The target is a TetR family transcriptional regulator from Curtobacterium, or possibly one domain of it.

Target sequence: MTSQTAAEEEGPRTRAVNGAITALHDGGVTRFTLDIAAGHAGMAAEAVREFFPTDGALLAATVERWTQAISAQLVPLIAEKGTVAYLHALMAAHAEEPALMELLAYSLASAADPTVDGADYYRSAYRQFRESIFNGLVADVRDGREPATMDPVRGARQLLALYDGLRLQALLTATRMW

Starting binder sequence: METEEEKIKDIAKLLFAYLLFVDGDDFDEEAREDFLRFAKRFLPPFVDDPDAVIDAFRELWKELD

Here is the predicted structure of the unmutated complex.
Amino acid sequence: MTSQTAAEEEGPRTRAVNGAITALHDGGVTRFTLDIAAGHAGMAAEAVREFFPTDGALLAATVERWTQAISAQLVPLIAEKGTVAYLHALMAAHAEEPALMELLAYSLASAADPTVDGADYYRSAYRQFRESIFNGLVADVRDGREPATMDPVRGARQLLALYDGLRLQALLTATRMW
Amino acid sequence: METEEEKIKDIAKLLFAYLLFVDGDDFDEEAREDFLRFAKRFLPPFVDDPDAVIDAFRELWKELD
Repeated sequence: MTSQTAAEEEGPRTRAVNGAITALHDGGVTRFTLDIAAGHAGMAAEAVREFFPTDGALLAATVERWTQAISAQLVPLIAEKGTVAYLHALMAAHAEEPALMELLAYSLASAADPTVDGADYYRSAYRQFRESIFNGLVADVRDGREPATMDPVRGARQLLALYDGLRLQALLTATRMW
Repeated sequence: METEEEKIKDIAKLLFAYLLFVDGDDFDEEAREDFLRFAKRFLPPFVDDPDAVIDAFRELWKELD
């Protein structure tokens, strides 16, 4: 009966995802449940399940929202300074979000089972990411930010190996240290 | 906790493994130099001295041949 409804342009689907982000900050992915996320969102678990039938569905939507929020701020760097600079900034931004890094590692393991909710999303997202890196390198060669002799197919594989491998090492070191 | 020299050497080994994974036995000088150019620019917030990592990588490379 207060005027809280005037501030509620954030729909209930978005509130559920934001509740999931809060839950992940508080207890990490290994303790995550949809019910905990619903509590943080101020929603009944049944209401959350109308959008996200399973914990895995909610986690996949959370990965999408959280990673998109970070990458959207950094995409202009591709045209401005090139693909290497973009990935470098993206890695640095992710390193400041340990809960997201833990979630991303969990999501990789989940994608190994194709029947798990979200597995198709994680595979598709990685494929799209790889293609965007390839396209960025093509533009970098065209625009002189990379040598004309660099093959963008091979370069995308090399950059992705650096990006994925160093992020995994950073995650495992931080997790083990703390 | 590892010394900085141990960290540098470990990262150089990881880079060597990544290059082998990506390019397999088809390591030509061009592929290697593209990779090292990317790595040098990509490493700075992760390591303090990317040139030391590249030097360690080149030492490992000499042992390949």

Every structure and effect described here rests on computational prediction, not on measurement.

The first trial applies E30T+A39H+F46W to the binder's second helix. In the starting design, which serves as the first reference, E30 grazes target T149 and R154, A39 rests against target L162, and F46 has no consistent partner. The predicted result is a large loss of affinity. The variant cannot be placed on the target with confidence, so its contacts are unknown. Histidine may be too bulky and polar for the space beside L162, but any of the three replacements could be responsible.

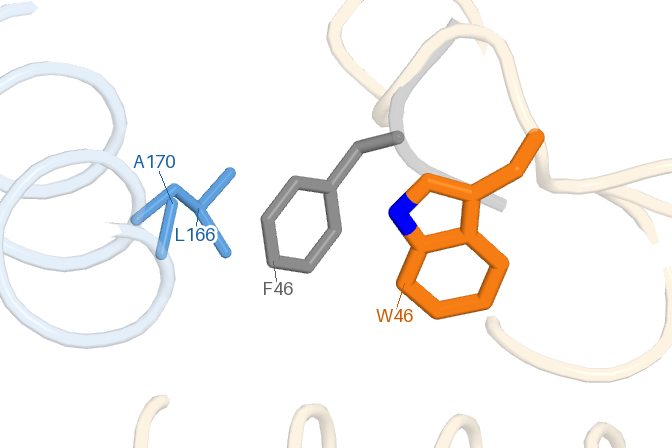
F46W near target L166 and A170, with the variant overlaid on the reference pose; in the close-ups the old side chain is gray, the new one orange and the target's residues blue. Here and below, any dashes link polar atoms that lie close in one sampled model; the text counts only contacts that most of the models share.

The second trial is V22A, in the binder's first helix, where the valine lies against target R157 and Q158. The mutant should, by prediction, bind more avidly than the reference. Alanine keeps both neighbors and adds a hydrogen bond from its backbone to R157. Elsewhere, binder Y18 reaches target L166, and binder D34 forms a salt bridge with target R154. A smaller side chain probably lets the helix settle closer to the target. V22A becomes the reference.

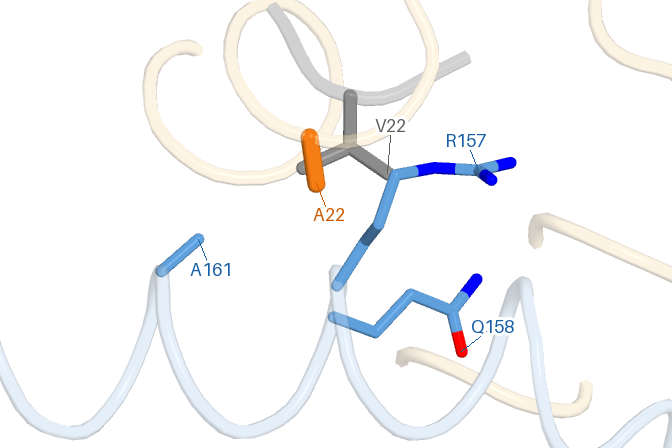
V22A with target R157, Q158 and A161.

Next comes I11L+L14N+P45V. In the first helix, I11 has no regular contact and L14 leans on target Q169; in the second, P45 just brushes target H88. Against the reference, this variant loses on predicted affinity. N14 hydrogen-bonds to Q169, as does binder Y18, but L11 only skims target L166 and Q169, and V45 only skims H88, M91, A92 and A95. Binder F42 also loses target Y163. The new hydrophobic contacts may be too loose to pay for that disturbance. None of the replacements is kept.

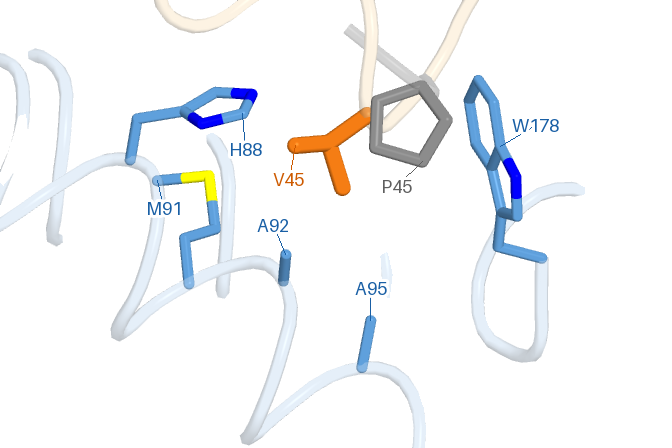
P45V with target H88, M91, A92, A95 and W178, the earlier binder overlaid on the new pose.

The fourth trial, L14N+F42L+P45V, repeats two of those replacements and also alters F42, whose ring in the second helix touches target L87, H88, M91, L162, Y163 and L166. With this set engineered into the binder, the target is expected to find it a tighter partner. N14 again hydrogen-bonds to Q169, amide to amide. L42 sits against V84, L87, H88 and M91, and V45 now makes full contact with H88, M91 and A92. The backbone of binder R41 gains a hydrogen bond to H88, and binder F46 reaches target A95 and R167.

Comparison with the previous trial suggests that a smaller residue at 42 lets this stretch of helix seat itself more fully. F42L is not tested alone, however, so the gain belongs to the set, and all three replacements enter the reference.

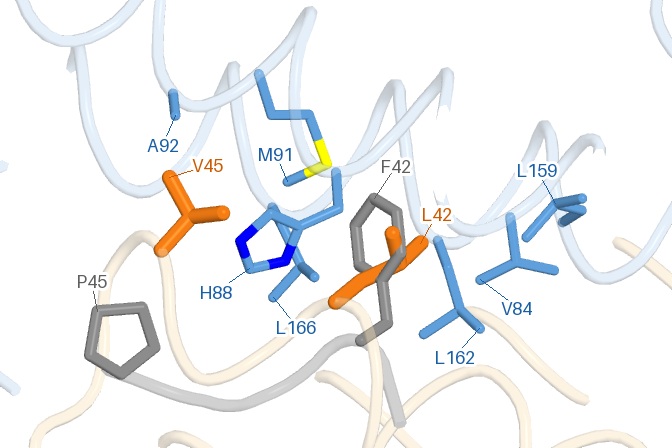
F42L and P45V with target V84, H88, M91, A92, L159, L162 and L166.

The fifth trial returns to the first helix with A22W. The alanine touches target R157 and Q158 and makes a backbone hydrogen bond to R157. If we introduce tryptophan, the forecast is much looser binding. The indole meets target A161 and gives up the alanine's contacts. Binder L15 picks up target L166, but Y18 loses L162 and L166, and the backbone of F35 loses a hydrogen bond to Q158. Together with V22A, this suggests that bulk at position 22 wedges the two proteins apart. Alanine stays.

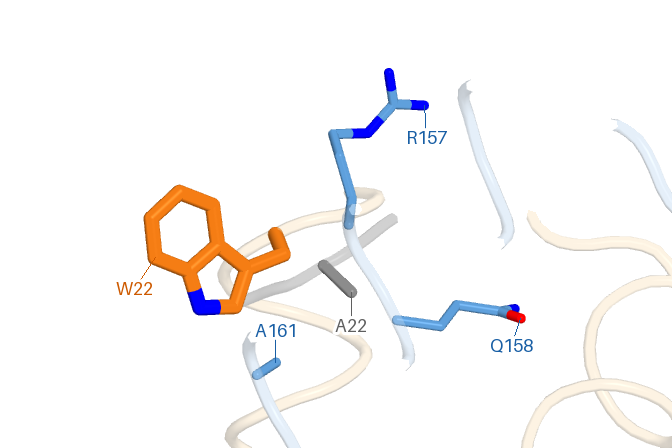
A22W with target R157, Q158 and A161.

L43W replaces a second-helix leucine that lies against target L166. Here the prediction is a steep drop in affinity. Tryptophan still touches L166 and finds no further partner. Binder Y18 gains a hydrogen bond to target Q169 but leaves A161, and the bond between binder R41 and target H88 disappears. Since both helices are affected, the large ring may be shifting the way the whole binder sits. Leucine is retained.

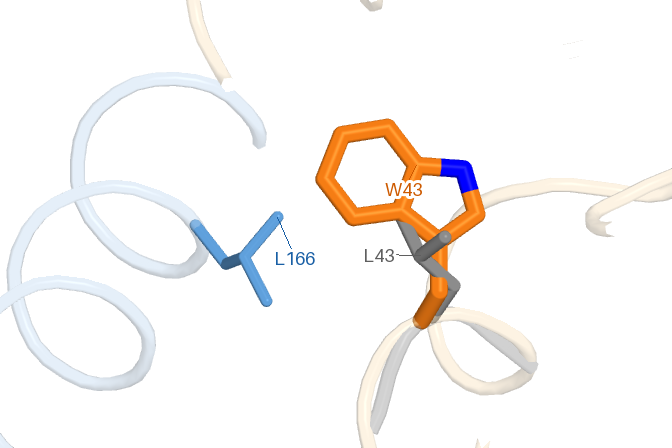
L43W beside target L166.

The seventh trial, R32A, changes a second-helix arginine that has no lasting contact with the target. The mutant is modelled to hold the target more avidly than the reference does. Alanine makes no lasting contact either, and the only difference at the interface is that binder L43 slips away from target L166. The contacts do not explain the gain, which may arise indirectly through the binder's helical stability or charge. R32A joins the reference.

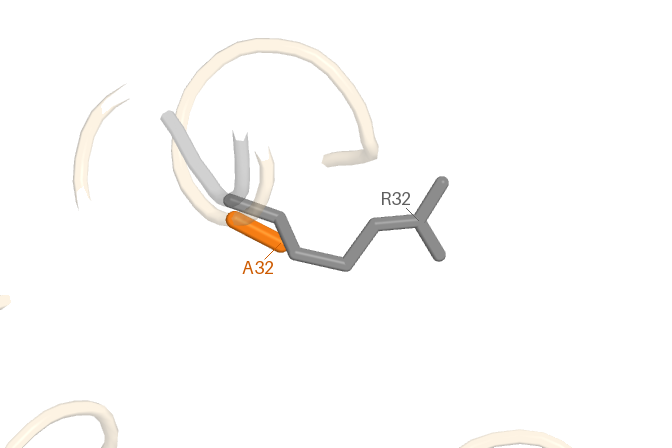
R32A, with no target residue near enough to be drawn.

E30K reverses the charge of a second-helix residue that lightly touches target T149 and R154. Against the reference, the variant roughly ties on computed affinity. Lysine lies along T149 and hydrogen-bonds to its backbone, while binder L43 regains target L166. The new positive charge also comes close to that of R154, so attraction and repulsion may cancel. The reference keeps its glutamate.

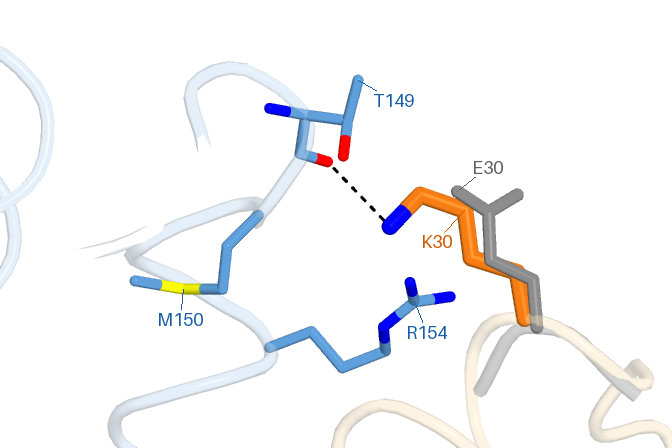
E30K with target T149, M150 and R154.

The ninth trial is F35H+F38Y+L43H, all in the second helix. F35 covers target Q158 and L162, with a backbone hydrogen bond to Q158. F38 nestles among target V84, M150, G155, Q158 and L159, while L43 is at the fringe of L166. The target is predicted to find this variant a far looser partner, and no reliable bound arrangement emerges. Each replacement brings a polar group to a largely hydrophobic surface, where shedding water would probably be costly. Their separate effects are unknown, and the set is dropped.

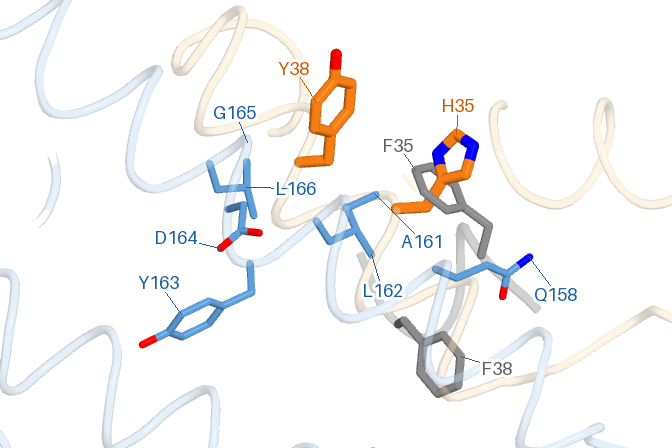
F38Y and F35H near target Q158, A161, L162, Y163, D164, G165 and L166, with the variant overlaid on the reference pose.

F46Y adds a hydroxyl to a second-helix ring that now contacts target M91, A95, L166, R167 and A170. If we introduce it, we should see about steady binding in the model. Tyrosine keeps all these neighbors except A95, and binder L43 again touches L166. The ring appears to do the work, with the hydroxyl tolerated but forming no hydrogen bond to the target. Phenylalanine remains.

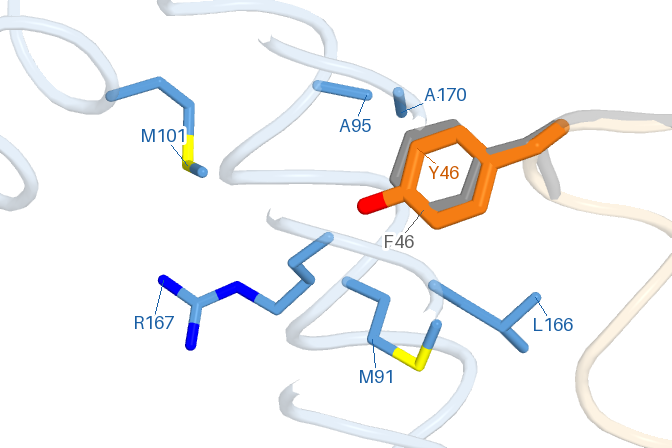
F46Y with target M91, A95, M101, L166, R167 and A170.

The eleventh trial combines D28M+R37E+R41F. D28, in the loop between the binder's helices, is marginally in touch with target R154. In the second helix, R37 rests on target P147, while R41 contacts V84, bonds through its backbone to H88 and forms a salt bridge with E146. Predicted affinity falls sharply. M28 and E37 find no stable partners, and F41 touches V84, A85 and H88 without either polar interaction. Binder D34 also loses its salt bridge to R154, and L42 loses V84. Removing two positive charges near the acidic E146 is a plausible cause, although no single replacement is isolated. The reference stands.

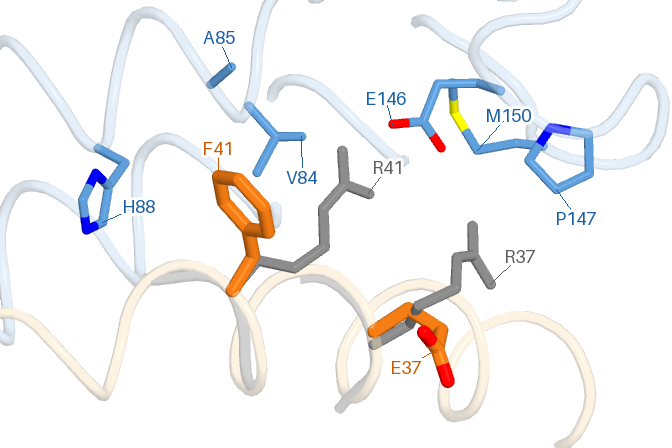
R41F and R37E with target V84, A85, H88, E146, P147 and M150.

I11L is now tried alone, at a first-helix position where isoleucine makes no persistent contact. The mutant is expected to bind much as the reference does. Leucine grazes target L166 and Q169, and binder L43 touches L166. Position 11 seems too peripheral for this exchange to matter, which makes I11L a less likely cause of the loss in the third trial. It is not adopted.

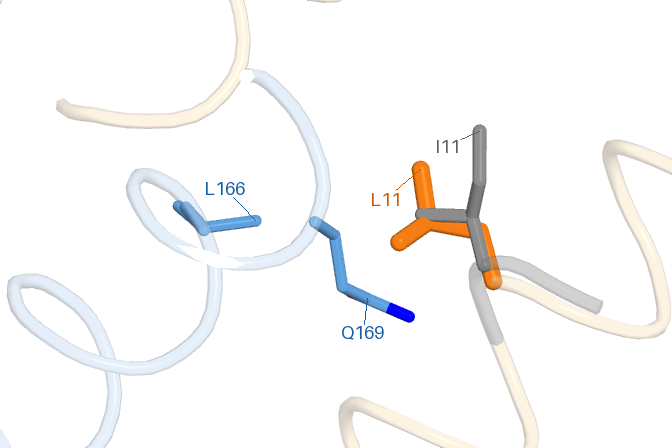
I11L with target L166 and Q169.

D23S shortens a first-helix residue that lies against target R154 and Q158 and hydrogen-bonds to Q158. Compared with the reference, the variant loses on predicted affinity. Serine has only glancing contact with R157 and Q158, and binder Y18 loses target A161. A new salt bridge from binder D26 to R157 and renewed contact between L43 and L166 do not compensate. Aspartate probably has the reach and charge to suit a glutamine flanked by arginines, and it stays.

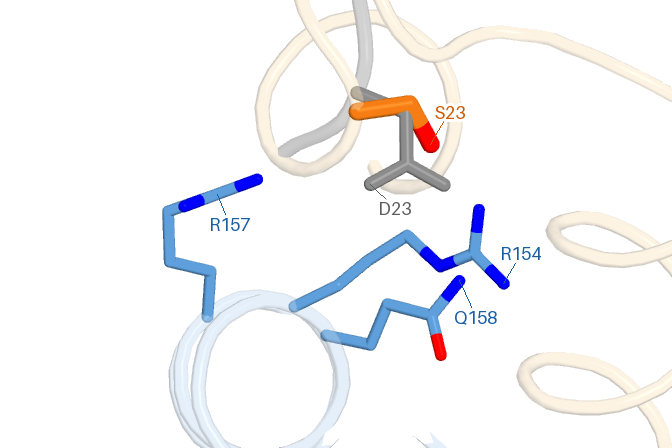
D23S with target R154, R157 and Q158.

E2L alters the loop at the binder's N terminus, where glutamate has no regular target partner. The target is predicted to find this an essentially unchanged partner. Leucine likewise stays out of contact, as suits a position outside the interface. Binder D23 gains a salt bridge to target R157 and L43 touches L166, with no evident benefit. The replacement is not carried forward.

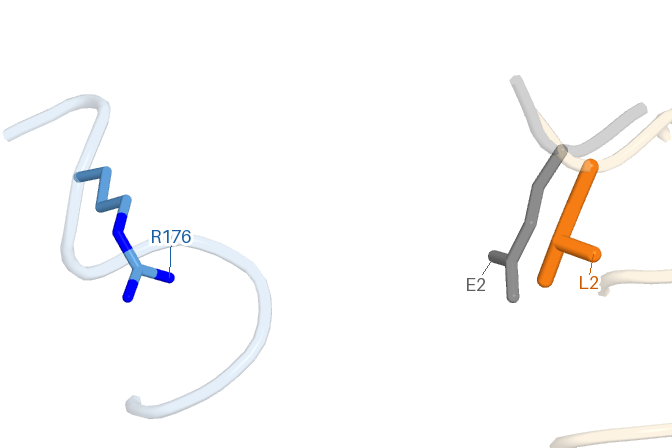
E2L with target R176.

F35A removes the second-helix ring that spans target Q158 and L162, at a residue whose backbone hydrogen-bonds to Q158. If we introduce it, the prediction is looser binding. Alanine retains only a contact with Q158. Binder L19 moves against Q158 and L162, and L15 against L166, but A22 loses Q158 and R41 loses its bond to H88. The neighboring leucines apparently cannot make up for the missing ring, so phenylalanine is kept.

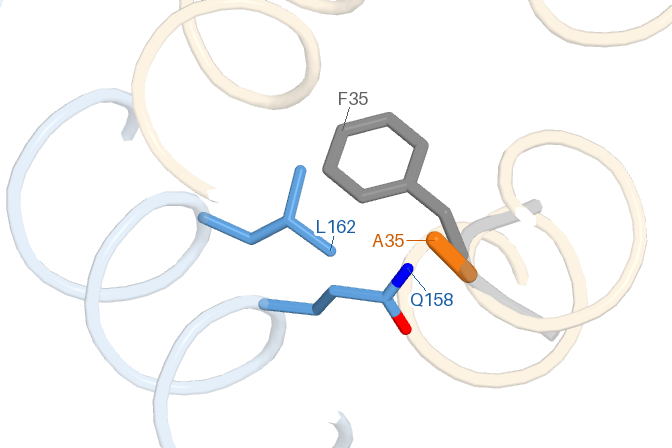
F35A with target Q158 and L162.

The best design overall carries L14N+V22A+R32A+F42L+P45V. It is predicted to bind far better than the starting design, and its interface is modelled with confidence.

Final binder sequence: METEEEKIKDIAKNLFAYLLFADGDDFDEEAAEDFLRFAKRLLPVFVDDPDAVIDAFRELWKELD

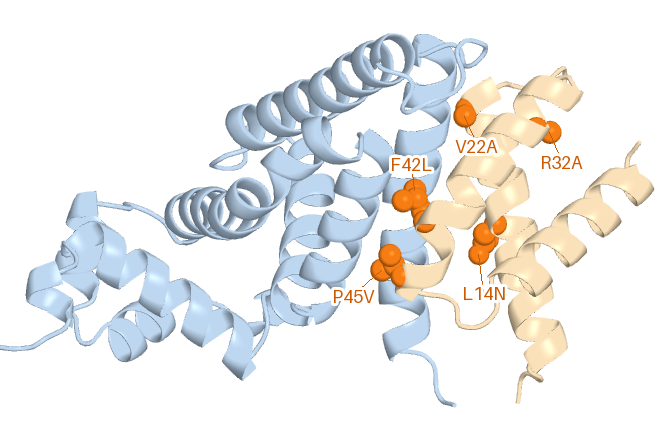
The whole final complex, with the target pale blue, the binder pale orange and the side chains that differ from the start shown as orange spheres.

The predictions favor a binder that lays a hydrophobic helical face across the target's V84, L87, M91, L159, L162 and L166. Binder F35 and F38 supply aromatic rings, with A39 beside L162. L42 and V45, favored in combination with N14, provide moderate aliphatic bulk around H88 and M91, and position 46 accepts phenylalanine or tyrosine. On the first helix, Y18 lies across target A161, L162 and G165, and position 22 does best as alanine.

Around this core, the favored polar partners are binder N14 for target Q169, D23 for Q158, D34 for R154 and R41 for E146, though only D23 is tested singly. Alanine is preferred to arginine at 32 for reasons the contacts leave open, and the replacements tried at 2, 11 and 30 make little difference alone. The predictions argue against tryptophan at 22 or 43 and against trimming D23 or F35. On the evidence of combined replacements, they also disfavor adding polar groups to the hydrophobic face or stripping away the arginines near target E146.